Substitutions in a minibinder against an FMN reductase

A glutamate ends the chain of the NADPH-dependent FMN reductase from Flavobacteriales, and it marks one edge of the site targeted here. The site also spans the helix before it, nearby strands and loops, and part of another helix. All structures and binding outcomes below come from computer prediction, not from measurement.

The target sequence: MKIIGFAGSNSSQSINKQLVKYTLNEIENEYEAAVEWVDITDYPLPLFGVDLEEKEGIPPNIQKFIDKIQTADGIVVSLAEHNGSYSVAAKNLLDWCSRHTGRFFNDIPLLLMGTSPGAFGAKNVLGAAELRFPKFGANIVSIYSLPSFGDNFSSEKGIVNKELLNTHKVCVSNLIRLISE

The starting binder, 75 residues long: MSLLERARGSRDPEDRRIAAEFFDIRREVRKIIGQQQFPAYRAGDAARSDELAELRQGIMKVVRRRFERRLEARR

The two are predicted to dock like this:
């Protein structure tokens, strides 16, 4: 089985990138699964617009990104929250993907995550994605929020809060159990 | 690897076709059950969520057996 993970941020220092990579590493260590980090910055895109789409069509990088994620048996994603919503990079990617294929997640089981420096743990963007990702063809298995990233996560230990760690393990096990059936 | 997973990569195109049909059905069952299971999970209704997981597993056990029989009949 193959699990692909990406972050909804284009920052090299993204805390959401760290959470995805940690999650993929836990899957690889605990389960018989191949894992792959997908960096959305490897798929540069112009800002979406209907005039640009009319003139130039859909960027080839969208087909490449969709082909990549559709190789997966399961998807792990962590969304950055910017101004109560998606990052610009994530929203732009989703908008272009939806023009190519409306259900581009292809009903693949998906673990939806988010983390923030603050106490809300990306709750607003997770709420938006919970409503919208099924329309994009995501089969959301669980939602995981990691609040206060600096207090609850370190590069050396991963998730350090016992309850947040146990919740993460349950979310991961739900994903793996479904794709193993 | 299960019989159906092996058939997915088989050199025999009919085995691949049978396996593809099985995996399409599995995707649909996961989708339909997931549409009910995820709201139960969000509501904290563990009993309902467990019930739906058991239903999915029961459905897939029957579907898997039928498709395995189709592959076995070809041998």
């Amino acid at each position: 089985m193959k699990i692909i993970g990406f972050a909804g941020s284009n920052s090299s220092q993204s805390i959401n990138k760290q959470l995805v990579k940690y999650t993929l590493n836990e899957i690889e260590n605990e389960y018989e699964a191949a894992v792959e980090w997908v960096d959305i910055t490897d798929y540069p895109l112009p800002l979406f617009g209907v005039d640009l789409e009319e003139k130039e069509g859909i960027p080839p990088n969208i087909q490449k990104f969709i082909d990549k994620i559709q190789t997966a048996d399961g998807i792990v994603v962590s969304l950055a929250e910017h101004n109560g919503s998606y990052s610009v990079a994530a929203k732009n990617l989703l908008d272009w993907c939806s023009r190519h294929t409306g259900r581009f997640f292809n009903d693949i089981p998906l673990l939806l995550m988010g983390t923030s420096p603050g106490a809300f743990g990306a709750k607003n963007v997770l709420g938006a994605a919970e409503l919208r990702f099924p329309k994009f063809g995501a089969n959301i298995v669980s939602i995981y929020s990691l609040p206060s990233f600096g207090d609850n996560f370190s590069s050396e230990k991963g998730i350090v809060n016992k309850e947040l760690l146990n919740t993460h393990k349950v979310c991961v096990s739900n994903l793996i159990r479904l794709i193993s059936e | 690897m299960s019989l159906l997973e092996r058939a997915r990569g088989s050199r025999d195109p009919e085995d691949r076709r049978i396996a593809a049909e099985f995996f399409d059905i599995r995707r649909e069952v996961r989708k339909i059950i997931g549409q009910q299971q995820f709201p139960a999970y969000r509501a904290g209704d563990a009993a309902r969520s467990d019930e739906l997981a058991e239903l999915r597993q029961g459905i897939m056990k029957v579907v898997r057996r039928r498709f395995e029989r189709r592959l076995e009949a070809r041998r």

The binder faces the site with its helices 2 and 3. Each variant is made from the best design so far and compared with it, and substitutions always belong to the binder.

Problem. R56, in binder helix 3, packs against target L178 and forms a salt bridge with target E181. Does R56Y make the predicted association less stable?

Solution. Yes, it is predicted to be less stable, with no reliable pose, so R56 stays. A rigid aromatic ring may fit poorly beside L178.

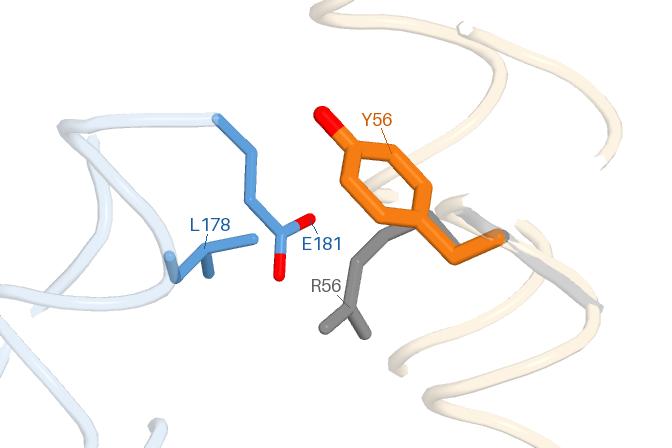
R56Y overlaid on the earlier pose near target L178 and E181, with the old side chain gray, the new one orange and target residues blue. The close-ups each come from a single predicted structure, whose polar contacts are dashed; only those that persist from model to model count as bonds in the text.

Problem. In binder helix 2, R27 rests on target N106 and D107, and F38 on target E130, I140 and I143. Should R27E with F38Y be considered a gain-of-binding variant?

Solution. No, it loses much predicted binding and is dropped. Its placement is uncertain. Glutamate could repel D107, and a hydroxyl could be awkward beside the isoleucines, but the effects cannot be separated.

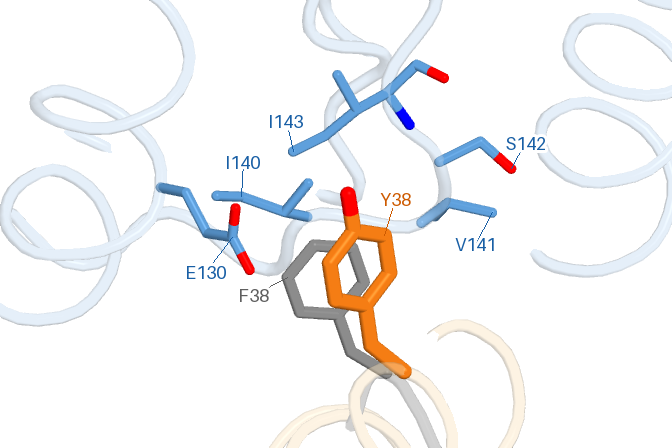
F38Y overlaid on the earlier pose, with target E130, I140 and I143.

Problem. Binder I32 in helix 2 and V63 in helix 3 make no lasting target contact. Claim: I32A with V63A gives a better predicted binder. Agree or disagree?

Solution. Disagree; it is predicted to bind far worse, with no dependable pose, and is discarded. Contacts do not explain this. Perhaps the larger side chains support the binder's own fold.

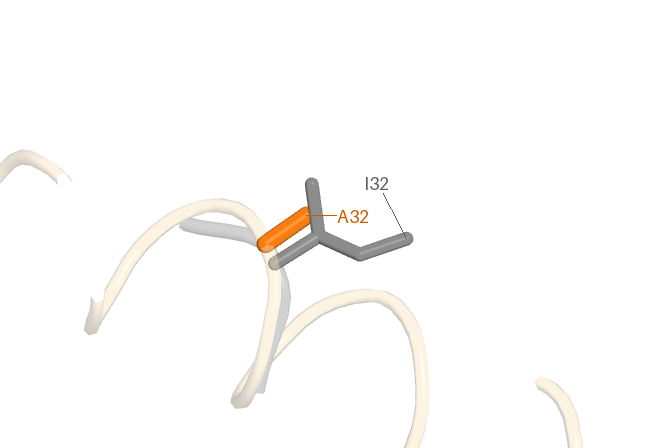
I32A, with no target residue near enough to draw.

Problem. Binder F38 lies against target E130, I140 and I143. Characterise the predicted binding outcome of F38M.

Solution. Predicted binding is severely impaired, and F38 stays. No convincing complex emerges. Methionine is also hydrophobic, so this patch probably favors the shape of a flat phenyl ring.

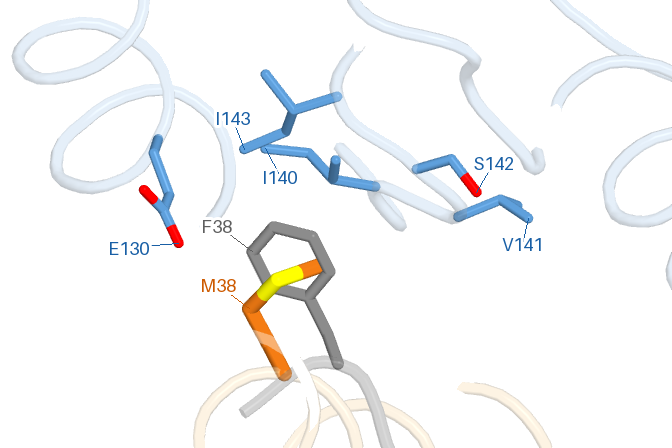
F38M, with target E130, I140 and I143.

Problem. Binder R27 touches target N106 and D107, while Q57 in helix 3 packs on and hydrogen-bonds to target E181. Does R27K with Q57L destabilise the modelled association?

Solution. No, the modelled association becomes more stable, and both are carried forward. K27 hydrogen-bonds to N106 and still touches D107, L57 packs on E181, and binder F38 also reaches target V141. Lysine preserves the positive charge and leucine favors helices, but neither can be credited alone.

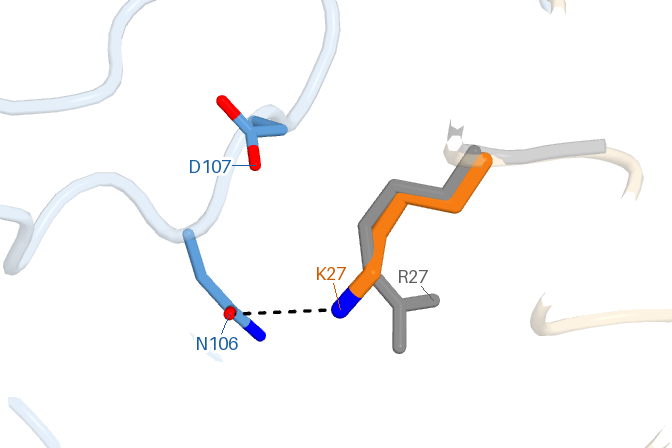
R27K, with target N106 and D107.

Problem. Binder S49, in helix 3, has no regular contact with the target. Is S49H a gain-of-binding variant in the prediction?

Solution. Yes, it gains predicted binding and is kept. H49 packs on target N174, apparently spanning a gap that serine cannot. Elsewhere, binder R26 and R30 form salt bridges with target D73, and R26 with E181, while binder K27, R30 and R42 each give up a contact.

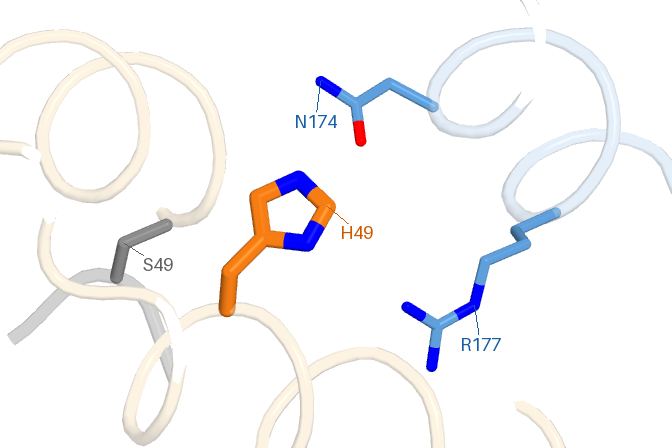
S49H, with target N174 and R177.

Problem. Binder Y41, in helix 2, packs on target S142 and hydrogen-bonds to the backbone of I143; V62, in helix 3, has no steady partner. Claim: Y41F with V62E is predicted to bind better. Agree or disagree?

Solution. Disagree; predicted binding is far worse, and neither is kept. The binder has no clear placement. Phenylalanine lacks the hydroxyl for that hydrogen bond, which may matter in this design, though V62E could also contribute.

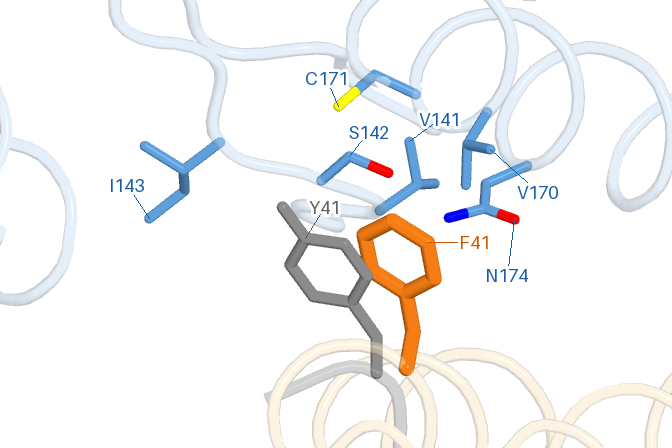
Y41F overlaid on the earlier pose, with target S142 and I143.

Problem. Binder M60, in helix 3, packs against target E181. Characterise the computed outcome of M60F.

Solution. Computed binding is essentially unchanged, so M60 stays. F60 packs on E181 too, suggesting that either large nonpolar side chain serves. Binder R26 and R30 trade salt bridges for hydrogen bonds to the target backbone.

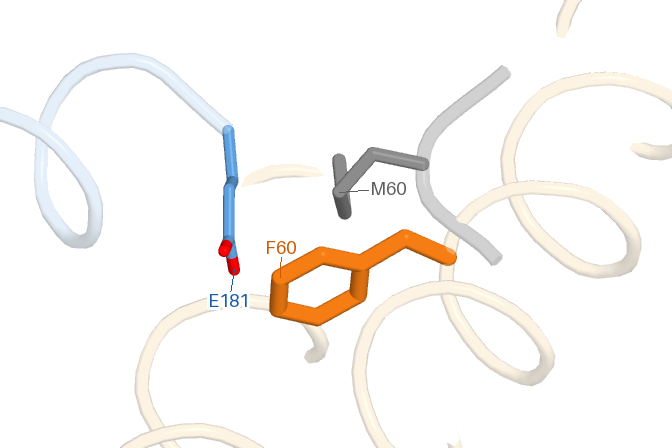
M60F, with target E181.

Problem. Binder R56 now packs on target L178 and hydrogen-bonds to the backbone of R177, L178 and S180. Binder R64, also in helix 3, forms a salt bridge with target E181. Does R56G with R64N make the predicted association less stable?

Solution. Yes, it is predicted to be much less stable, with no trustworthy pose, and is rejected. Glycine may loosen the helix, and asparagine cannot replace the charge facing E181.

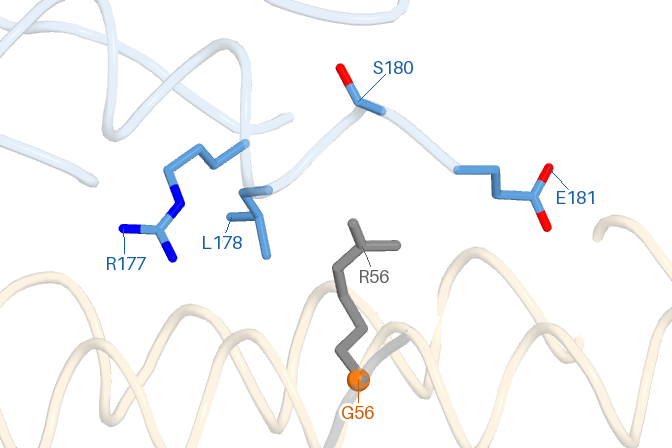
R56G overlaid on the earlier pose, with target R177, L178, S180 and E181.

Problem. Binder Y41 still touches target S142 and bonds to the I143 backbone, while E54, in helix 3, has no lasting contact. Should Y41F with E54D count as a predicted gain of binding?

Solution. No, the predicted loss is large, and the pair is set aside. F41 packs on target S142 and C171 without the hydrogen bond, and D54 finds no steady partner. Seemingly, nothing here compensates for the missing hydroxyl.

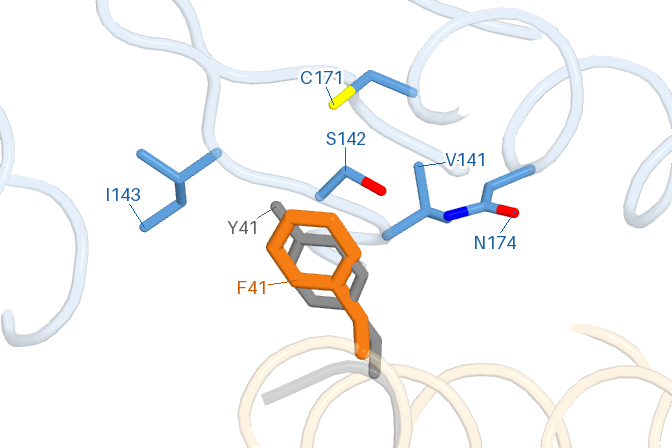
Y41F, with target S142, I143 and C171.

Problem. Binder R26, in helix 2, forms salt bridges with target D73 and E181, and binder D50, in helix 3, forms one with target R177. Claim: R26K with D50Y is the better binder in the model. Agree or disagree?

Solution. Disagree; modelled binding is far worse, and both original residues stay. The pose is unreliable. Tyrosine removes the charge facing R177, and lysine may bridge two acids less well than arginine; either could be responsible.

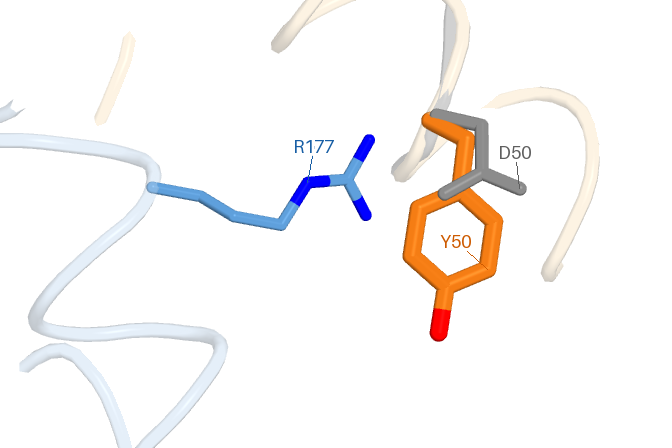
D50Y overlaid on the earlier pose, with target R177.

Problem. Binder Q37, in helix 2, only grazes target L178. Binder R56 packs on that leucine and bonds to the surrounding backbone. Characterise the predicted outcome of Q37M with R56A.

Solution. Predicted binding improves, and both are carried forward. M37 and A56 each pack on L178, while binder A53 touches target R177 and binder E54 forms a salt bridge with it. Methionine suits a leucine surface, and alanine, small yet helix-friendly unlike tyrosine or glycine, may allow a closer approach. Their separate shares are unknown.

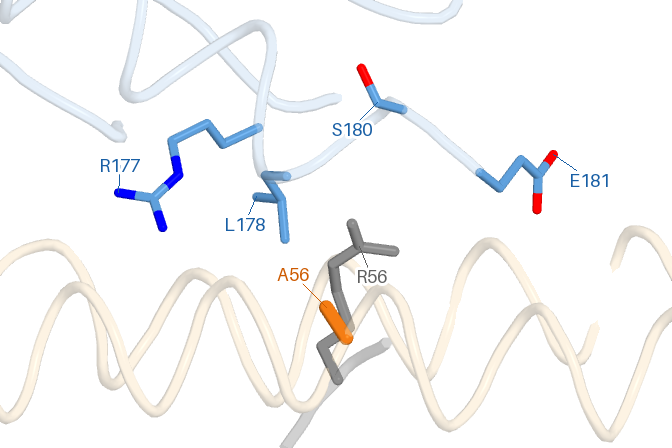
R56A, with target R177, L178, S180 and E181.

Problem. Binder Y41 now packs on target S142 without a steady hydrogen bond. Does Y41F alone make the computed association less stable?

Solution. Yes, the computed association is far less stable, so Y41 stays. The pose shifts, putting F41 against target K123, L126 and I143. The hydroxyl may help position the binder, though no lost hydrogen bond accounts for this.

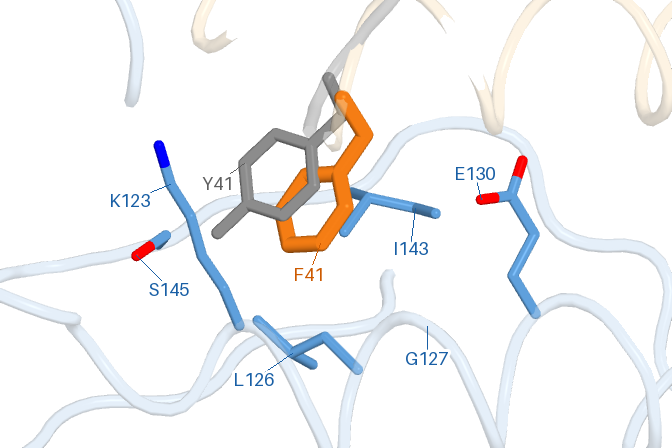
Y41F, with the old binder overlaid on the new pose, near target K123, L126 and I143.

Problem. Binder Y41 rests on target S142, and binder E54 now pairs with target R177. In this design, should Y41F with E54D be considered a gain-of-binding variant?

Solution. Yes, it gains predicted binding, and both are kept. F41 packs on S142 and I143, D54 retains the salt bridge, and binder H49 gains a hydrogen bond to S142. Since Y41F alone fares badly, D54 makes the difference, perhaps because its shorter side chain holds the binder where F41 fits. The same pair fares badly before Q37M and R56A, so context matters.

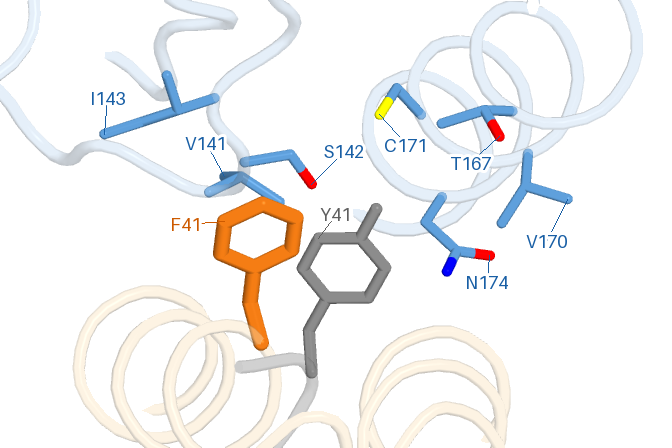
Y41F, with target S142, I143 and N174.

Problem. Binder V62 has no consistent target contact. Claim: V62E alone improves predicted binding. Agree or disagree?

Solution. Disagree; the prediction is about equal, and V62 stays. E62 also finds no steady partner. This points to Y41F as the trouble in their earlier pairing, although the background differs.

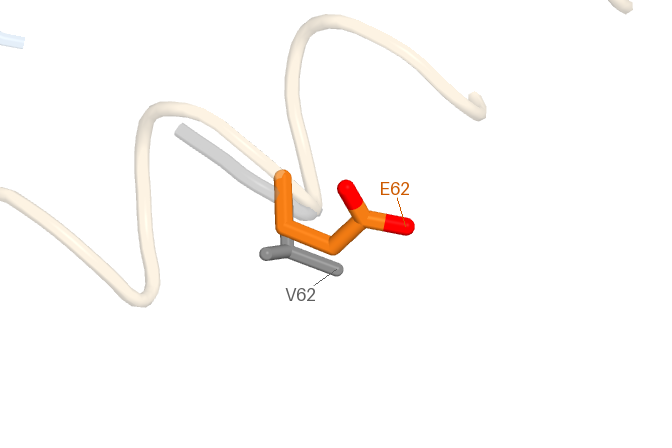
V62E, with no target residue near enough to draw.

Problem. Binder K27 hydrogen-bonds to target N106. Characterise the modelled outcome of K27R.

Solution. Modelled binding is about the same, and K27 stays. R27 makes no lasting contact, so the bond to N106 seems dispensable. That hints, without proving it, that Q57L supplies the earlier gain.

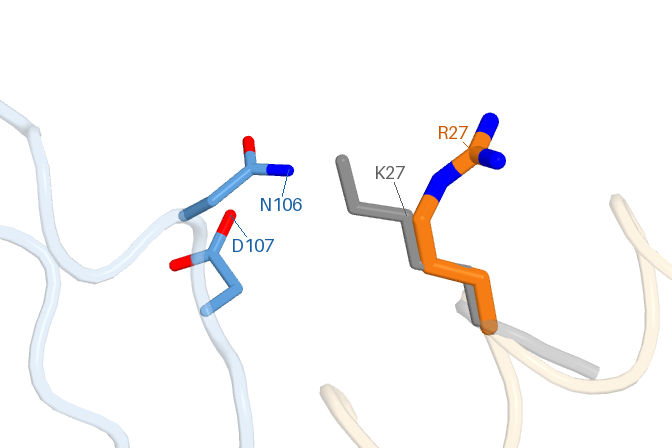
K27R, with target N106 and D107.

Problem. Binder M60 packs on target E181, and binder R64 forms a salt bridge with it. Does M60T with R64Y destabilise the predicted association?

Solution. Yes, predicted stability falls sharply, leaving no credible pose, and both are dropped. Threonine offers less packing surface and tyrosine no charge. Both variants lacking R64 fare badly, but neither isolates it.

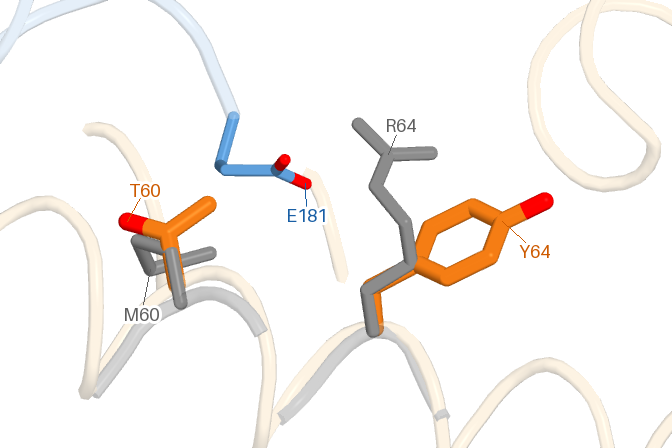
R64Y and M60T overlaid on the earlier pose, with target E181.

Problem. In binder helix 2, I33 packs on target L178, and Q35 just brushes target N139. Is I33F with Q35N a predicted gain-of-binding variant?

Solution. No, it loses much predicted binding and is not kept. F33 only skims L178, and N35 remains marginal at N139. Binder M37 loses target V141, and binder H49 loses its bond to S142. The bulkier ring may disturb the fit, though Q35N could share the blame.

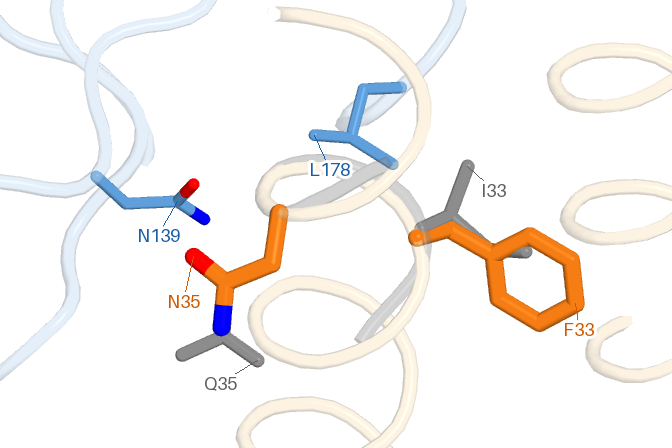
I33F and Q35N, with target N139 and L178.

The best design overall carries R27K, Q37M, Y41F, S49H, E54D, R56A and Q57L. It is predicted to bind far better than the start, with a confidently modelled interface.

Its sequence: MSLLERARGSRDPEDRRIAAEFFDIRKEVRKIIGQQMFPAFRAGDAARHDELADLALGIMKVVRRRFERRLEARR

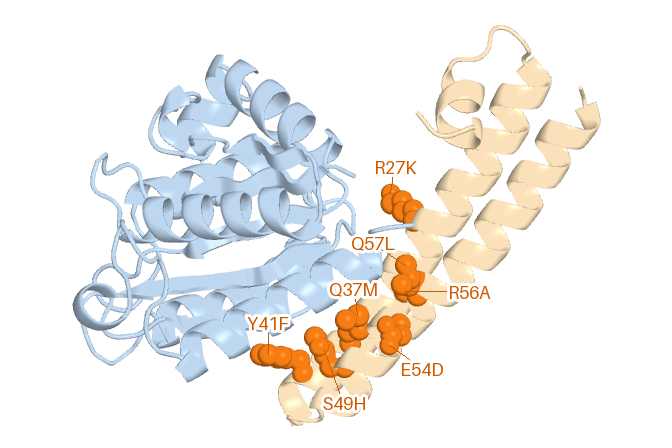
The final complex, with the target pale blue, the binder pale orange and side chains that differ from the start as orange spheres.

The predictions favor a nonpolar centre. Target L178 takes aliphatic partners from binder I33, M37 and A56, while target I140, S142 and I143 meet the phenyl rings of binder F38 and F41. Phenylalanine at 41 is favored only alongside D54 in the design carrying M37 and A56; elsewhere tyrosine fares better. Histidine at binder position 49 supplies reach and hydrogen bonds to target V141, S142 and N174.

Around that centre, the predictions favor complementary charges: binder D50 and D54 toward target R177, R26 and R30 toward target D73, K31 toward target D107, and R42 toward target E130. Target E181 pairs with binder R64 and rests against L57 and a large nonpolar residue at 60. Binder positions 27 and 62 tolerate some change. The predictions disfavor methionine at 38 and tyrosine at 56 and, less certainly because the changes come in pairs, glycine at 56, a ring at 33, trimming I32 and V63, and removing the charge at 50 or 64.